# Substitutions in a minibinder against a bacterial tetratricopeptide repeat protein

The starting design was a 94-residue minibinder that rested its second and fourth helices against a bacterial tetratricopeptide repeat protein. Structures and outcomes were computed, not measured, with each change judged from the predicted interface.

Target sequence: MAVGRNMLTGIVLAAGMTVFGASAQSLPALQEFYFDDDVAAVSPVVVPADSADVVDQLMKQRERGRKALEATVQLASVAYAQGRPELGRELYADAEKNAPVSSAPGRMVRWNHGWDLFRQGDAEAALTQWHTAQQGLRGNASWVPPTYALALWSLGRKDEAVKWYAAAVRTEPQRWSTSDAYAQLLPTWRDSERASLAEVQQAWAAQPPAWP

Starting design: MEDLLEEYYELFVEALEALINFDEGENNAEFYADYLIFHELAKLLFRYGSEELRERVREVLRENSPELFEVYERVVRYLERRRRRGGGFRFEED

Folding the sequences together gives this model.
């Protein structure tokens, strides 16, 4: 049996290039640091969620209010929460018509759509929306590493999730080296989402990746 | 107090030396622990140090690690942006 390391390297290189190329195209680019604030990473509350007639009030604000875009996004989230994802998708499509991705409102629309998709169990679609929103910002938004880590972990892409989590640690190691501050860092996340990120943090702590 | 800041500078240099002497592929957890110390002390020295102390920090970084000097510059640039913004910018809200 020949020791054909050069032949095996050649075969692996060609096959590896094909495999890596496909994987690289499907993954968001990892940056070293994520320092930027993104004011678009916010869920609008035009009408208090516990209002008895929240849907009717949001419909009125959507038609006539100064906050029509925000009302549309809040209404879309309500539709998803009520188990009406087709309506939620249509409302998000409507919001996108007047909110280009390069604008803060357009990033806000797509960022919120990502969360509704994730909470419906579609982490792949959520990650696509979040990546689109991030690409509209000139910079590396601080919400990206923990949010991408959450999505990737949910998809079973655990090594990638840990690498994304490491970017949060590199950026602000005191905040992200433990899960102790998640209630303050991630106040709008659900308990299950913070618990899932804590699993990523534990995997990171057990085997931190090399610095990139 | 200036005496406390000098102690922080000495600890900063110790953390810097630990990071420089780290052998790749060993103890990534130890590297991140030393990086945490480096990062926190760099921020304290930048935020509270005199201009002379800030220059000393930059000089020791430049002389010892262009890579960690680059990290420091990015962290400092971030701190300067936060100071200028006064807590960030938000969407218009009613």
């Amino acid at each position: 049996m020949a020791v054909g390391r050069n032949m095996l390297t050649g075969i692996v290189l060609a096959a590896g290039m094909t495999v890596f190329g496909a994987s690289a195209q499907s993954l968001p680019a990892l940056q070293e640091f994520y320092f930027d604030d993104d004011v678009a990473a916010v869920s609008p509350v035009v009408v208090p969620a516990d209002s008895a007639d929240v849907v009717d009030q949001l419909m009125k604000q959507r038609e006539r209010g100064r906050k029509a875009l925000e009302a549309t996004v809040q209404l879309a989230s309500v539709a998803y929460a009520q188990g009406r994802p087709e309506l939620g998708r249509e409302l998000y499509a409507d919001a996108e018509k007047n909110a280009p991705v390069s604008s803060a409102p357009g990033r806000m629309v797509r960022w919120n759509h990502g969360w509704d998709l994730f909470r419906q169990g579609d982490a792949e679609a959520a990650l696509t929306q979040w990546h689109t929103a991030q690409q509209g910002l000139r910079g590396n938004a601080s919400w990206v590493p923990p949010t991408y880590a959450l999505a990737l972990w949910s998809l079973g892409r655990k090594d990638e999730a840990v690498k994304w989590y490491a970017a949060a640690v590199r950026t602000e190691p005191q905040r992200w080296s433990t899960s102790d501050a998640y209630a303050q860092l991630l106040p709008t996340w659900r308990d299950s989402e913070r618990a899932s990120l804590a699993e990523v943090q534990q995997a990171w702590a057990a085997q931190p990746p090399a610095w990139p | 107090m200036e005496d406390l800041l000098e102690e922080y500078y000495e600890l900063f240099v110790e953390a810097l030396e630990a990071l420089i002497n780290f052998d790749e592929g060993e103890n990534n957890a130890e590297f991140y622990a030393d990086y945490l110390i480096f990062h926190e002390l760099a921020k304290l020295l930048f935020r509270y140090g005199s201009e002379e102390l800030r220059e000393r920090v930059r000089e020791v970084l430049r002389e010892n690690s262009p890579e960690l000097f680059e990290v420091y510059e990015r962290v400092v640039r971030y701190l300067e942006r936060r100071r200028r913004r006064g807590g960030g910018f938000r969407f218009e809200e009613d």

On binder helix 2, N28, A29, F31, Y32 and Y35 met a target surface formed by V169, R170, P173, W204 and the loop from P208 to W211. Binder L36, H39 and E40 covered target P173 and Q174. On helix 4, V71, R74 and Y78 lay against target F33 and F35.

Each round modified the best design so far, and its substitutions were carried forward only where stated.

## Round 1: F31E and R74Y

Binder F31 had rested on target W211, and R74 on target F33 and F35. With F31E and R74Y, predicted binding was reduced. The glutamate touched target M7 and W211, while the tyrosine kept only target F35. Losing an aromatic partner for the tryptophan may have contributed.

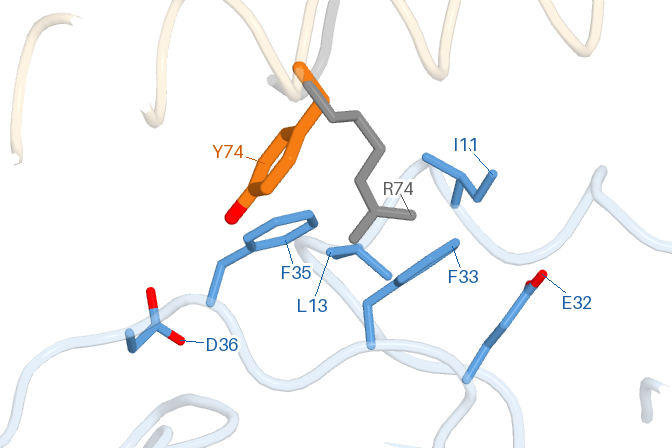
R74Y near target E32, F33, F35 and D36, with the old side chain gray, the new one orange and target residues blue. Throughout, dashed lines are the polar contacts of just the one model drawn; some don't hold up in repeat predictions, and the text doesn't count them.

## Round 2: N28R and R74L

N28R replaced an asparagine hydrogen-bonded to the backbone of target P208, and R74L changed the residue lying on target F33 and F35. Predicted binding was essentially unchanged. Both side chains kept their neighbours, but the hydrogen bond disappeared and binder A29 left target P208, suggesting that these interactions were dispensable here.

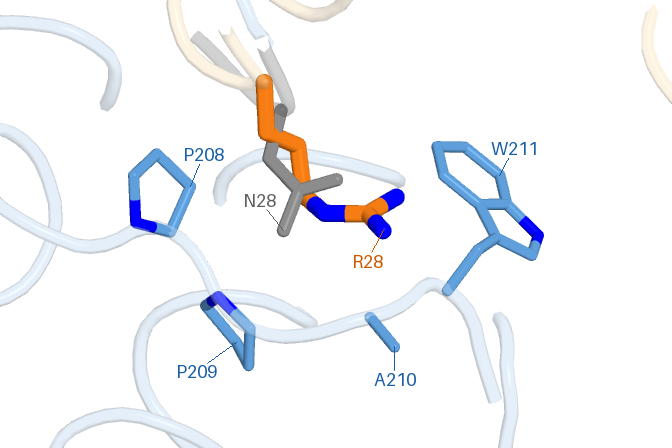
N28R beside target P208, P209, A210 and W211.

## Round 3: Y32S and E93Y

Binder Y32 had nestled among target V169, R170, W204, P208 and W211, whereas loop residue E93 had no stable partner. The variant with Y32S and E93Y was expected to be a much weaker binder. It could not be placed reliably on the target, perhaps because serine was too small to fill the tyrosine's site.

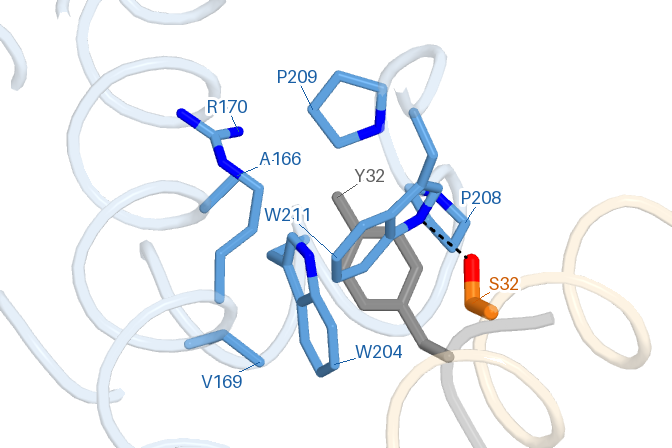
Y32S among target V169, R170, W204, P208 and W211.

## Round 4: N28D and R85P

N28D altered the residue lying along target P208 to A210, and R85P replaced an arginine that grazed target D37. Predicted binding was greatly reduced. The aspartate lost target P209 and the backbone hydrogen bond. Round 2 had tolerated losing that bond, so the negative charge or a proline disrupting helix 4 seemed likelier causes.

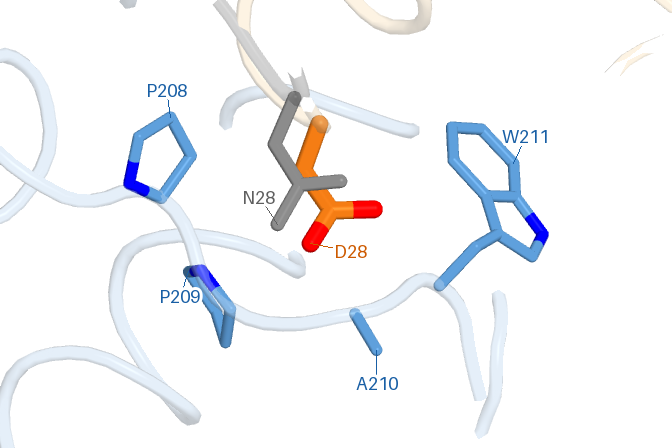
N28D beside target P208, P209, A210 and W211.

## Round 5: Y32F and R90N

Y32F removed the hydroxyl from the tyrosine beside target V169 and W204, while R90N changed a loop residue without lasting contacts. This design was expected to bind much more weakly. The binder shifted, and the ring lost target V169 but kept its other neighbours. The hydroxyl may have helped seat it.

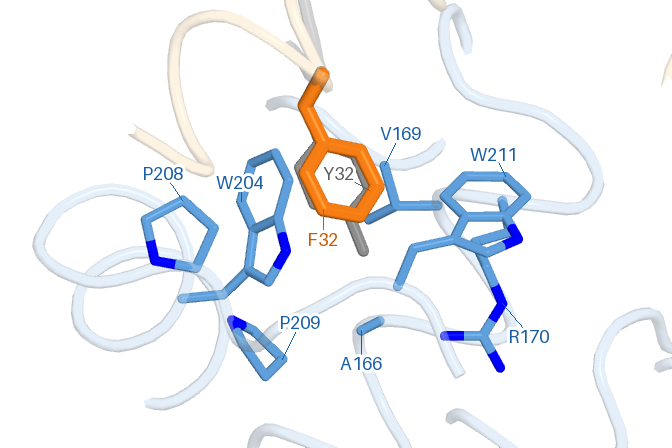
Y32F among target V169, R170, W204, P208 and W211.

## Round 6: R74K and R90F

R74K exchanged the arginine on target F33 and F35 for lysine, and R90F changed the unengaged loop position. Predicted binding was improved, and both substitutions were carried forward. The lysine stayed on target F33 and formed a salt bridge with target E32, a plausible source of the gain. Binder F90 found no regular partner.

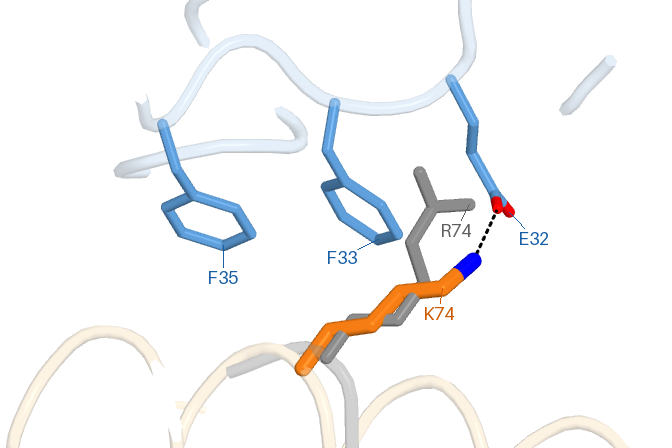
R74K near target E32, F33 and F35.

## Round 7: A29R and H39L

Binder A29 had touched target P208, and H39 target P173. A29R with H39L sharply reduced predicted binding. Both contacts survived, and the arginine added a hydrogen bond to the backbone of target A206, but binder N28 lost target P209. The bulky arginine may have displaced the helix, though the leucine could also have been responsible.

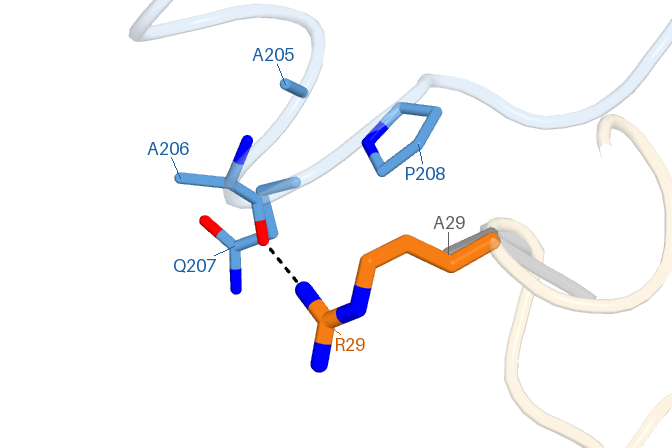
A29R beside target A205, A206, Q207 and P208.

## Round 8: Y35F and R85D

Binder Y35 had lain against target R170, P173 and W211, hydrogen-bonding to the R170 backbone, and binder R85 now formed a salt bridge with target D37. Y35F with R85D was expected to give a weaker binder. The ring lost target R170, the aspartate had no stable partner, and binder K74 lost its bridge to target E32. Any of these polar losses could have mattered.

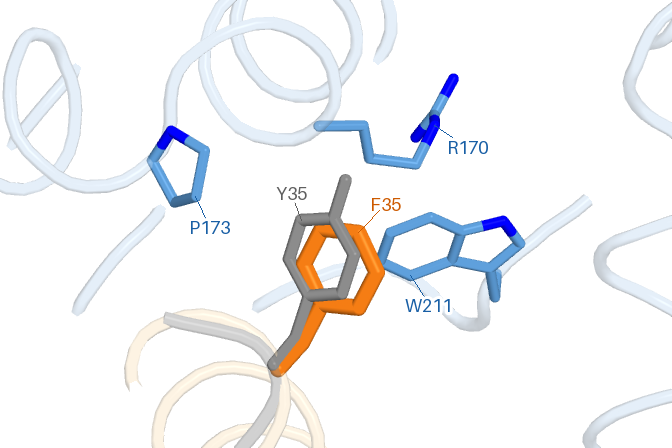
Y35F near target R170, P173 and W211, with the old binder overlaid on the new pose.

## Round 9: Y35V and K43Q

Y35V shortened the tyrosine bonded to target R170, and K43Q changed a lysine with no consistent contact. Predicted binding was heavily reduced. The valine reached only target W211, and the salt bridges from binder K74 and R81 to target E32 and D36 disappeared. Valine probably could not span the site well enough to hold the pose.

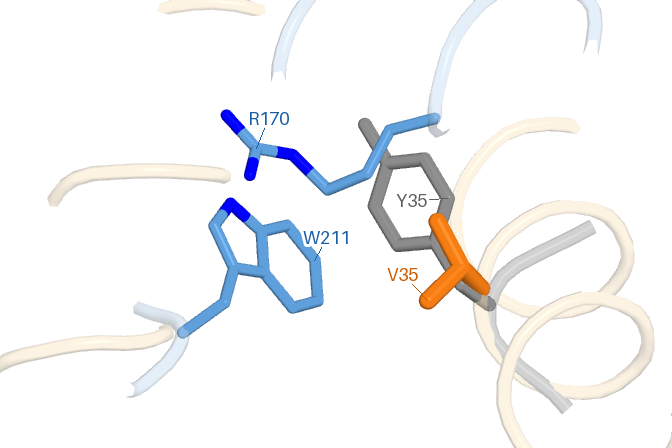
Y35V near target R170 and W211, with the old binder overlaid on the new pose.

## Round 10: R81Y and F90L

R81Y replaced the arginine paired with target D36, and F90L changed the free loop position. Predicted binding stayed about the same. The tyrosine hydrogen-bonded to target D37, which may have offset the lost salt bridge.

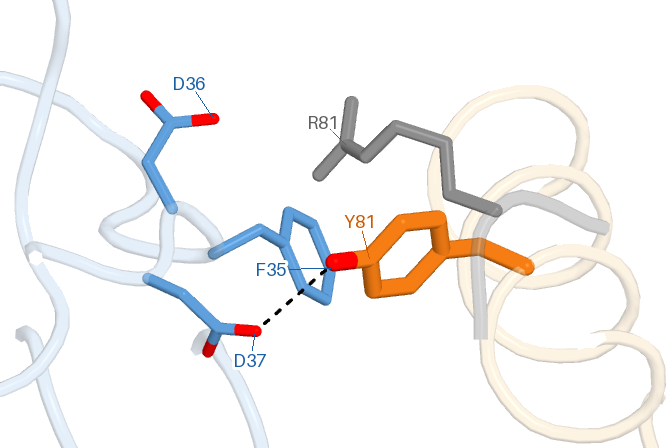
R81Y near target F35, D36 and D37.

## Round 11: V75L and Y78F

Binder V75 had only brushed target F35, while Y78 rested against it. V75L and Y78F left predicted binding roughly unchanged. Both contacts persisted, suggesting that an aromatic ring at binder position 78 sufficed in this pose.

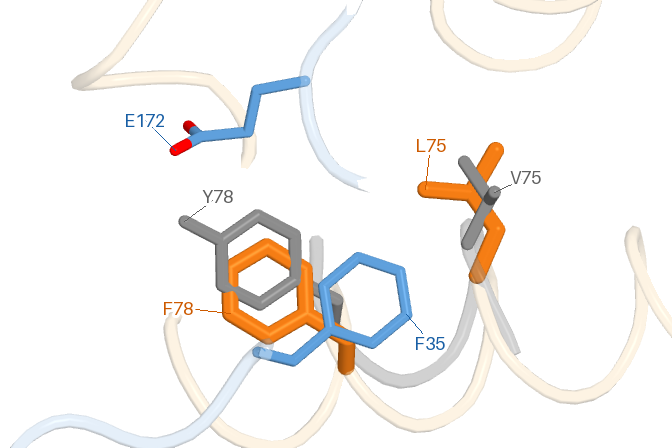
Y78F and V75L near target F35 and E172.

## Round 12: E40M and E70R

Binder E40 had leaned on target Q174, and E70 had no settled contact. With E40M and E70R, the design was expected to be a stronger binder, and both were kept. The methionine stayed on target Q174, which gained a hydrogen bond from binder K43, and the arginine formed a salt bridge with target E32. A less negative binder probably suited this acidic region, although the two effects were not separated.

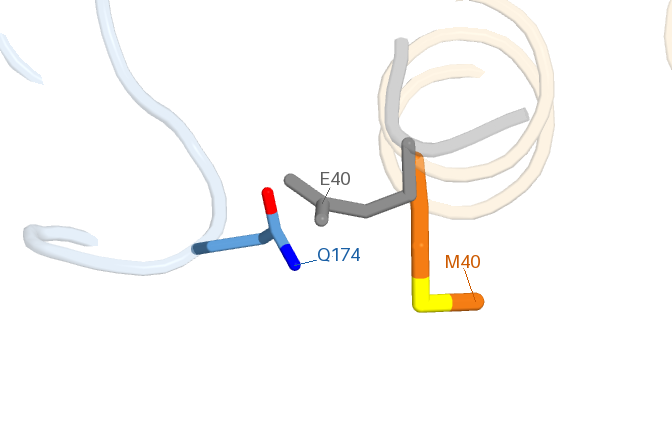
E40M beside target Q174.

## Round 13: Y35L and L36I

Y35L replaced the tyrosine bonded to target R170, and L36I the leucine on target P173 and Q174. Predicted binding was greatly reduced. The new leucine lacked the hydrogen bond and missed target P173, while the isoleucine missed target Q174. Binder K74 and R81 also lost their salt bridges, suggesting that a poorer fit on helix 2 unsettled helix 4.

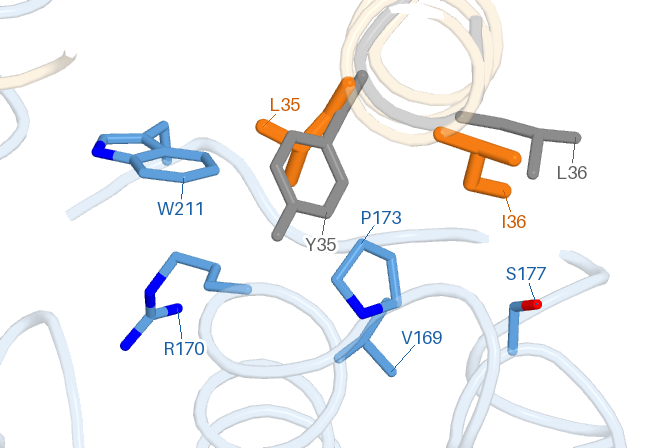
Y35L and L36I near target R170, P173 and W211, with the old binder overlaid on the new pose.

## Round 14: Y32F and Y78F

Binder Y32 had filled the site by target W204, while Y78 touched target F35 and, in this design, hydrogen-bonded to target E172. Combining Y32F and Y78F was expected to make a far weaker binder. It adopted a different pose in which neither ring held a contact. Rounds 5 and 11 pointed toward Y32F, though losing the bond to target E172 may have added to the cost.

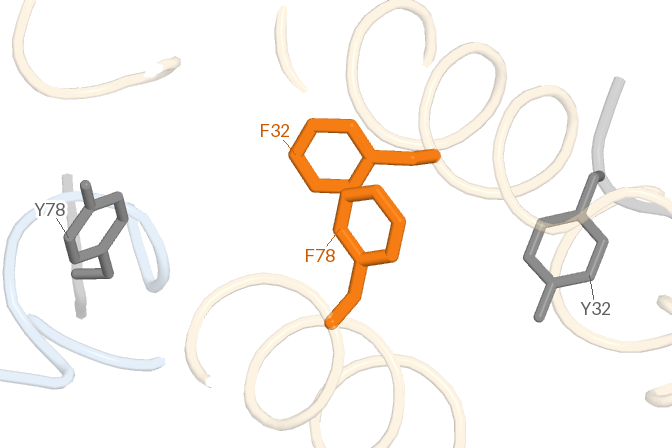
Y32F and Y78F, with the old binder overlaid on the new pose and no target residue close enough to draw.

## Round 15: Y32I and V71M

Y32I changed the tyrosine among target V169, W204 and W211, and V71M the valine on target F33. Predicted binding fell steeply. No dependable pose emerged, so contacts offered no explanation, but isoleucine plausibly lacked the tyrosine's reach and hydroxyl.

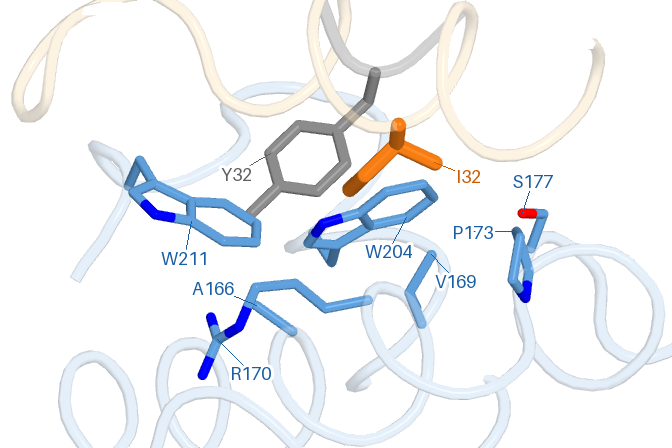
Y32I among target V169, R170, W204 and W211.

## Round 16: F31N and Y35H

F31N and Y35H replaced two rings on target W211, the second also bonded to target R170. The result was expected to be a much weaker binder. The histidine preserved the tyrosine's contacts, including the backbone hydrogen bond, and added target F33, but the asparagine scarcely reached target W211. That bond alone was apparently insufficient, and thinner cover of the tryptophan may have mattered.

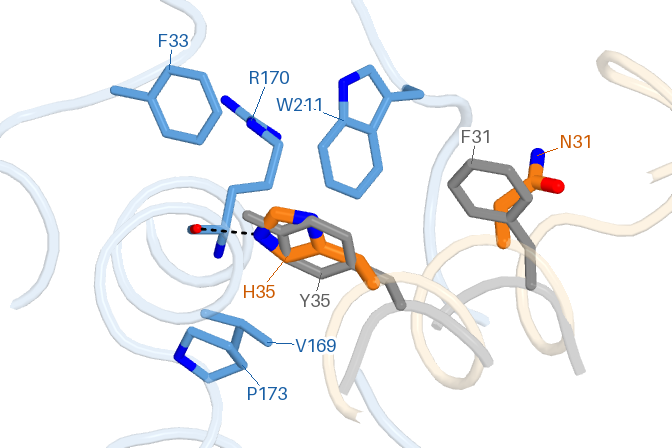
Y35H and F31N near target F33, R170, P173 and W211.

## Round 17: Y35M and E67K

Binder Y35 had spanned target R170, P173 and W211, while E67 had no regular partner. With Y35M and E67K, predicted binding was markedly reduced. The methionine retained only target W211, and binder K74 and R81 lost their salt bridges. A hydrogen bond from the new lysine to the backbone of target P212 apparently could not compensate.

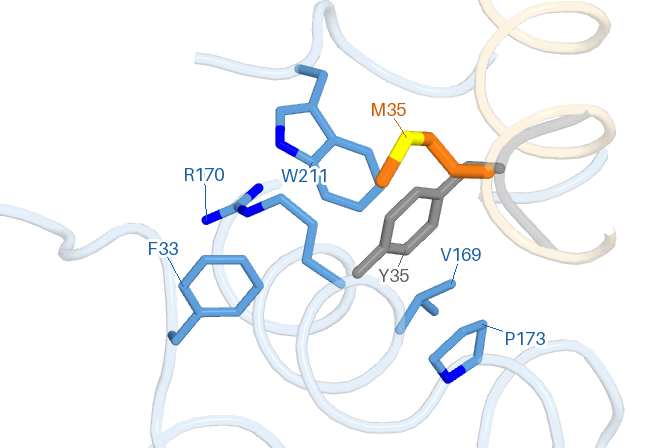
Y35M near target F33, R170, P173 and W211.

## Round 18: K43A and Y78E

K43A removed the lysine hydrogen-bonded to target Q174, and Y78E the tyrosine engaging target F35 and E172. Predicted binding was reduced. The alanine hardly reached target Q174, and the glutamate sat near target E172, where repulsion was likely. Binder K74 lost its salt bridge, and R81 switched from target D36 to D37.

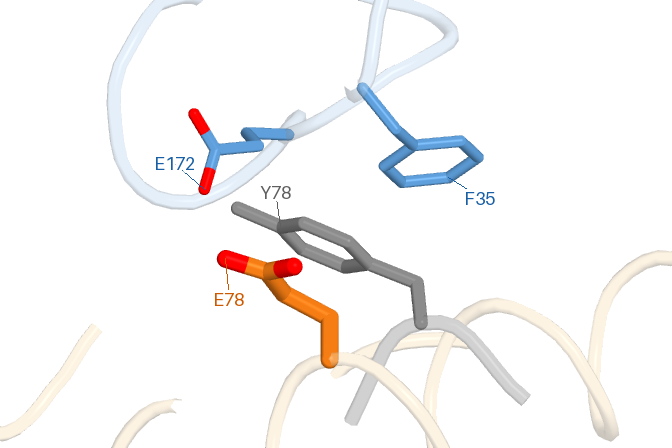
Y78E near target F35 and E172.

## The final design and what the target favored

The best design overall came from round 12 and carried E40M, E70R, R74K and R90F. Its interface was predicted with confidence, and it was expected to be a stronger binder than the starting design.

Final design: MEDLLEEYYELFVEALEALINFDEGENNAEFYADYLIFHMLAKLLFRYGSEELRERVREVLRENSPELFRVYEKVVRYLERRRRRGGGFFFEED

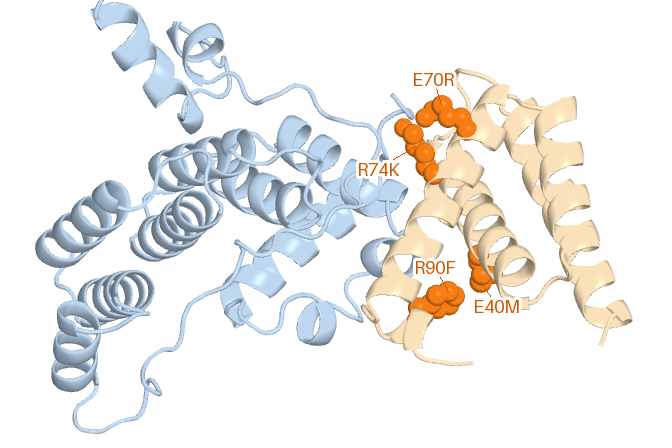
The final complex, with the target pale blue, the binder pale orange and the side chains changed from the start as orange spheres.

The predictions favored an aromatic core on binder helix 2: Y32 among target V169, R170, W204, P208 and W211, and Y35 bonded to the backbone of target R170, probably supported by F31 on target W211. Every variant that replaced either tyrosine had reduced predicted binding, even with phenylalanine, although each carried a second substitution.

Around that core, the predictions favored positive side chains on helix 4, with binder R70 and K74 facing target E32, R81 facing target D36 and R82 facing target E172, though tyrosine was tolerated at position 81. They also favored an aromatic ring at binder position 78 against target F35, and binder M40 and K43 beside target Q174. The changes to avoid, all seen in paired substitutions, were acidic residues at binder positions 28, 31, 78 and 85, proline in helix 4, and arginine at position 29 combined with leucine at 39.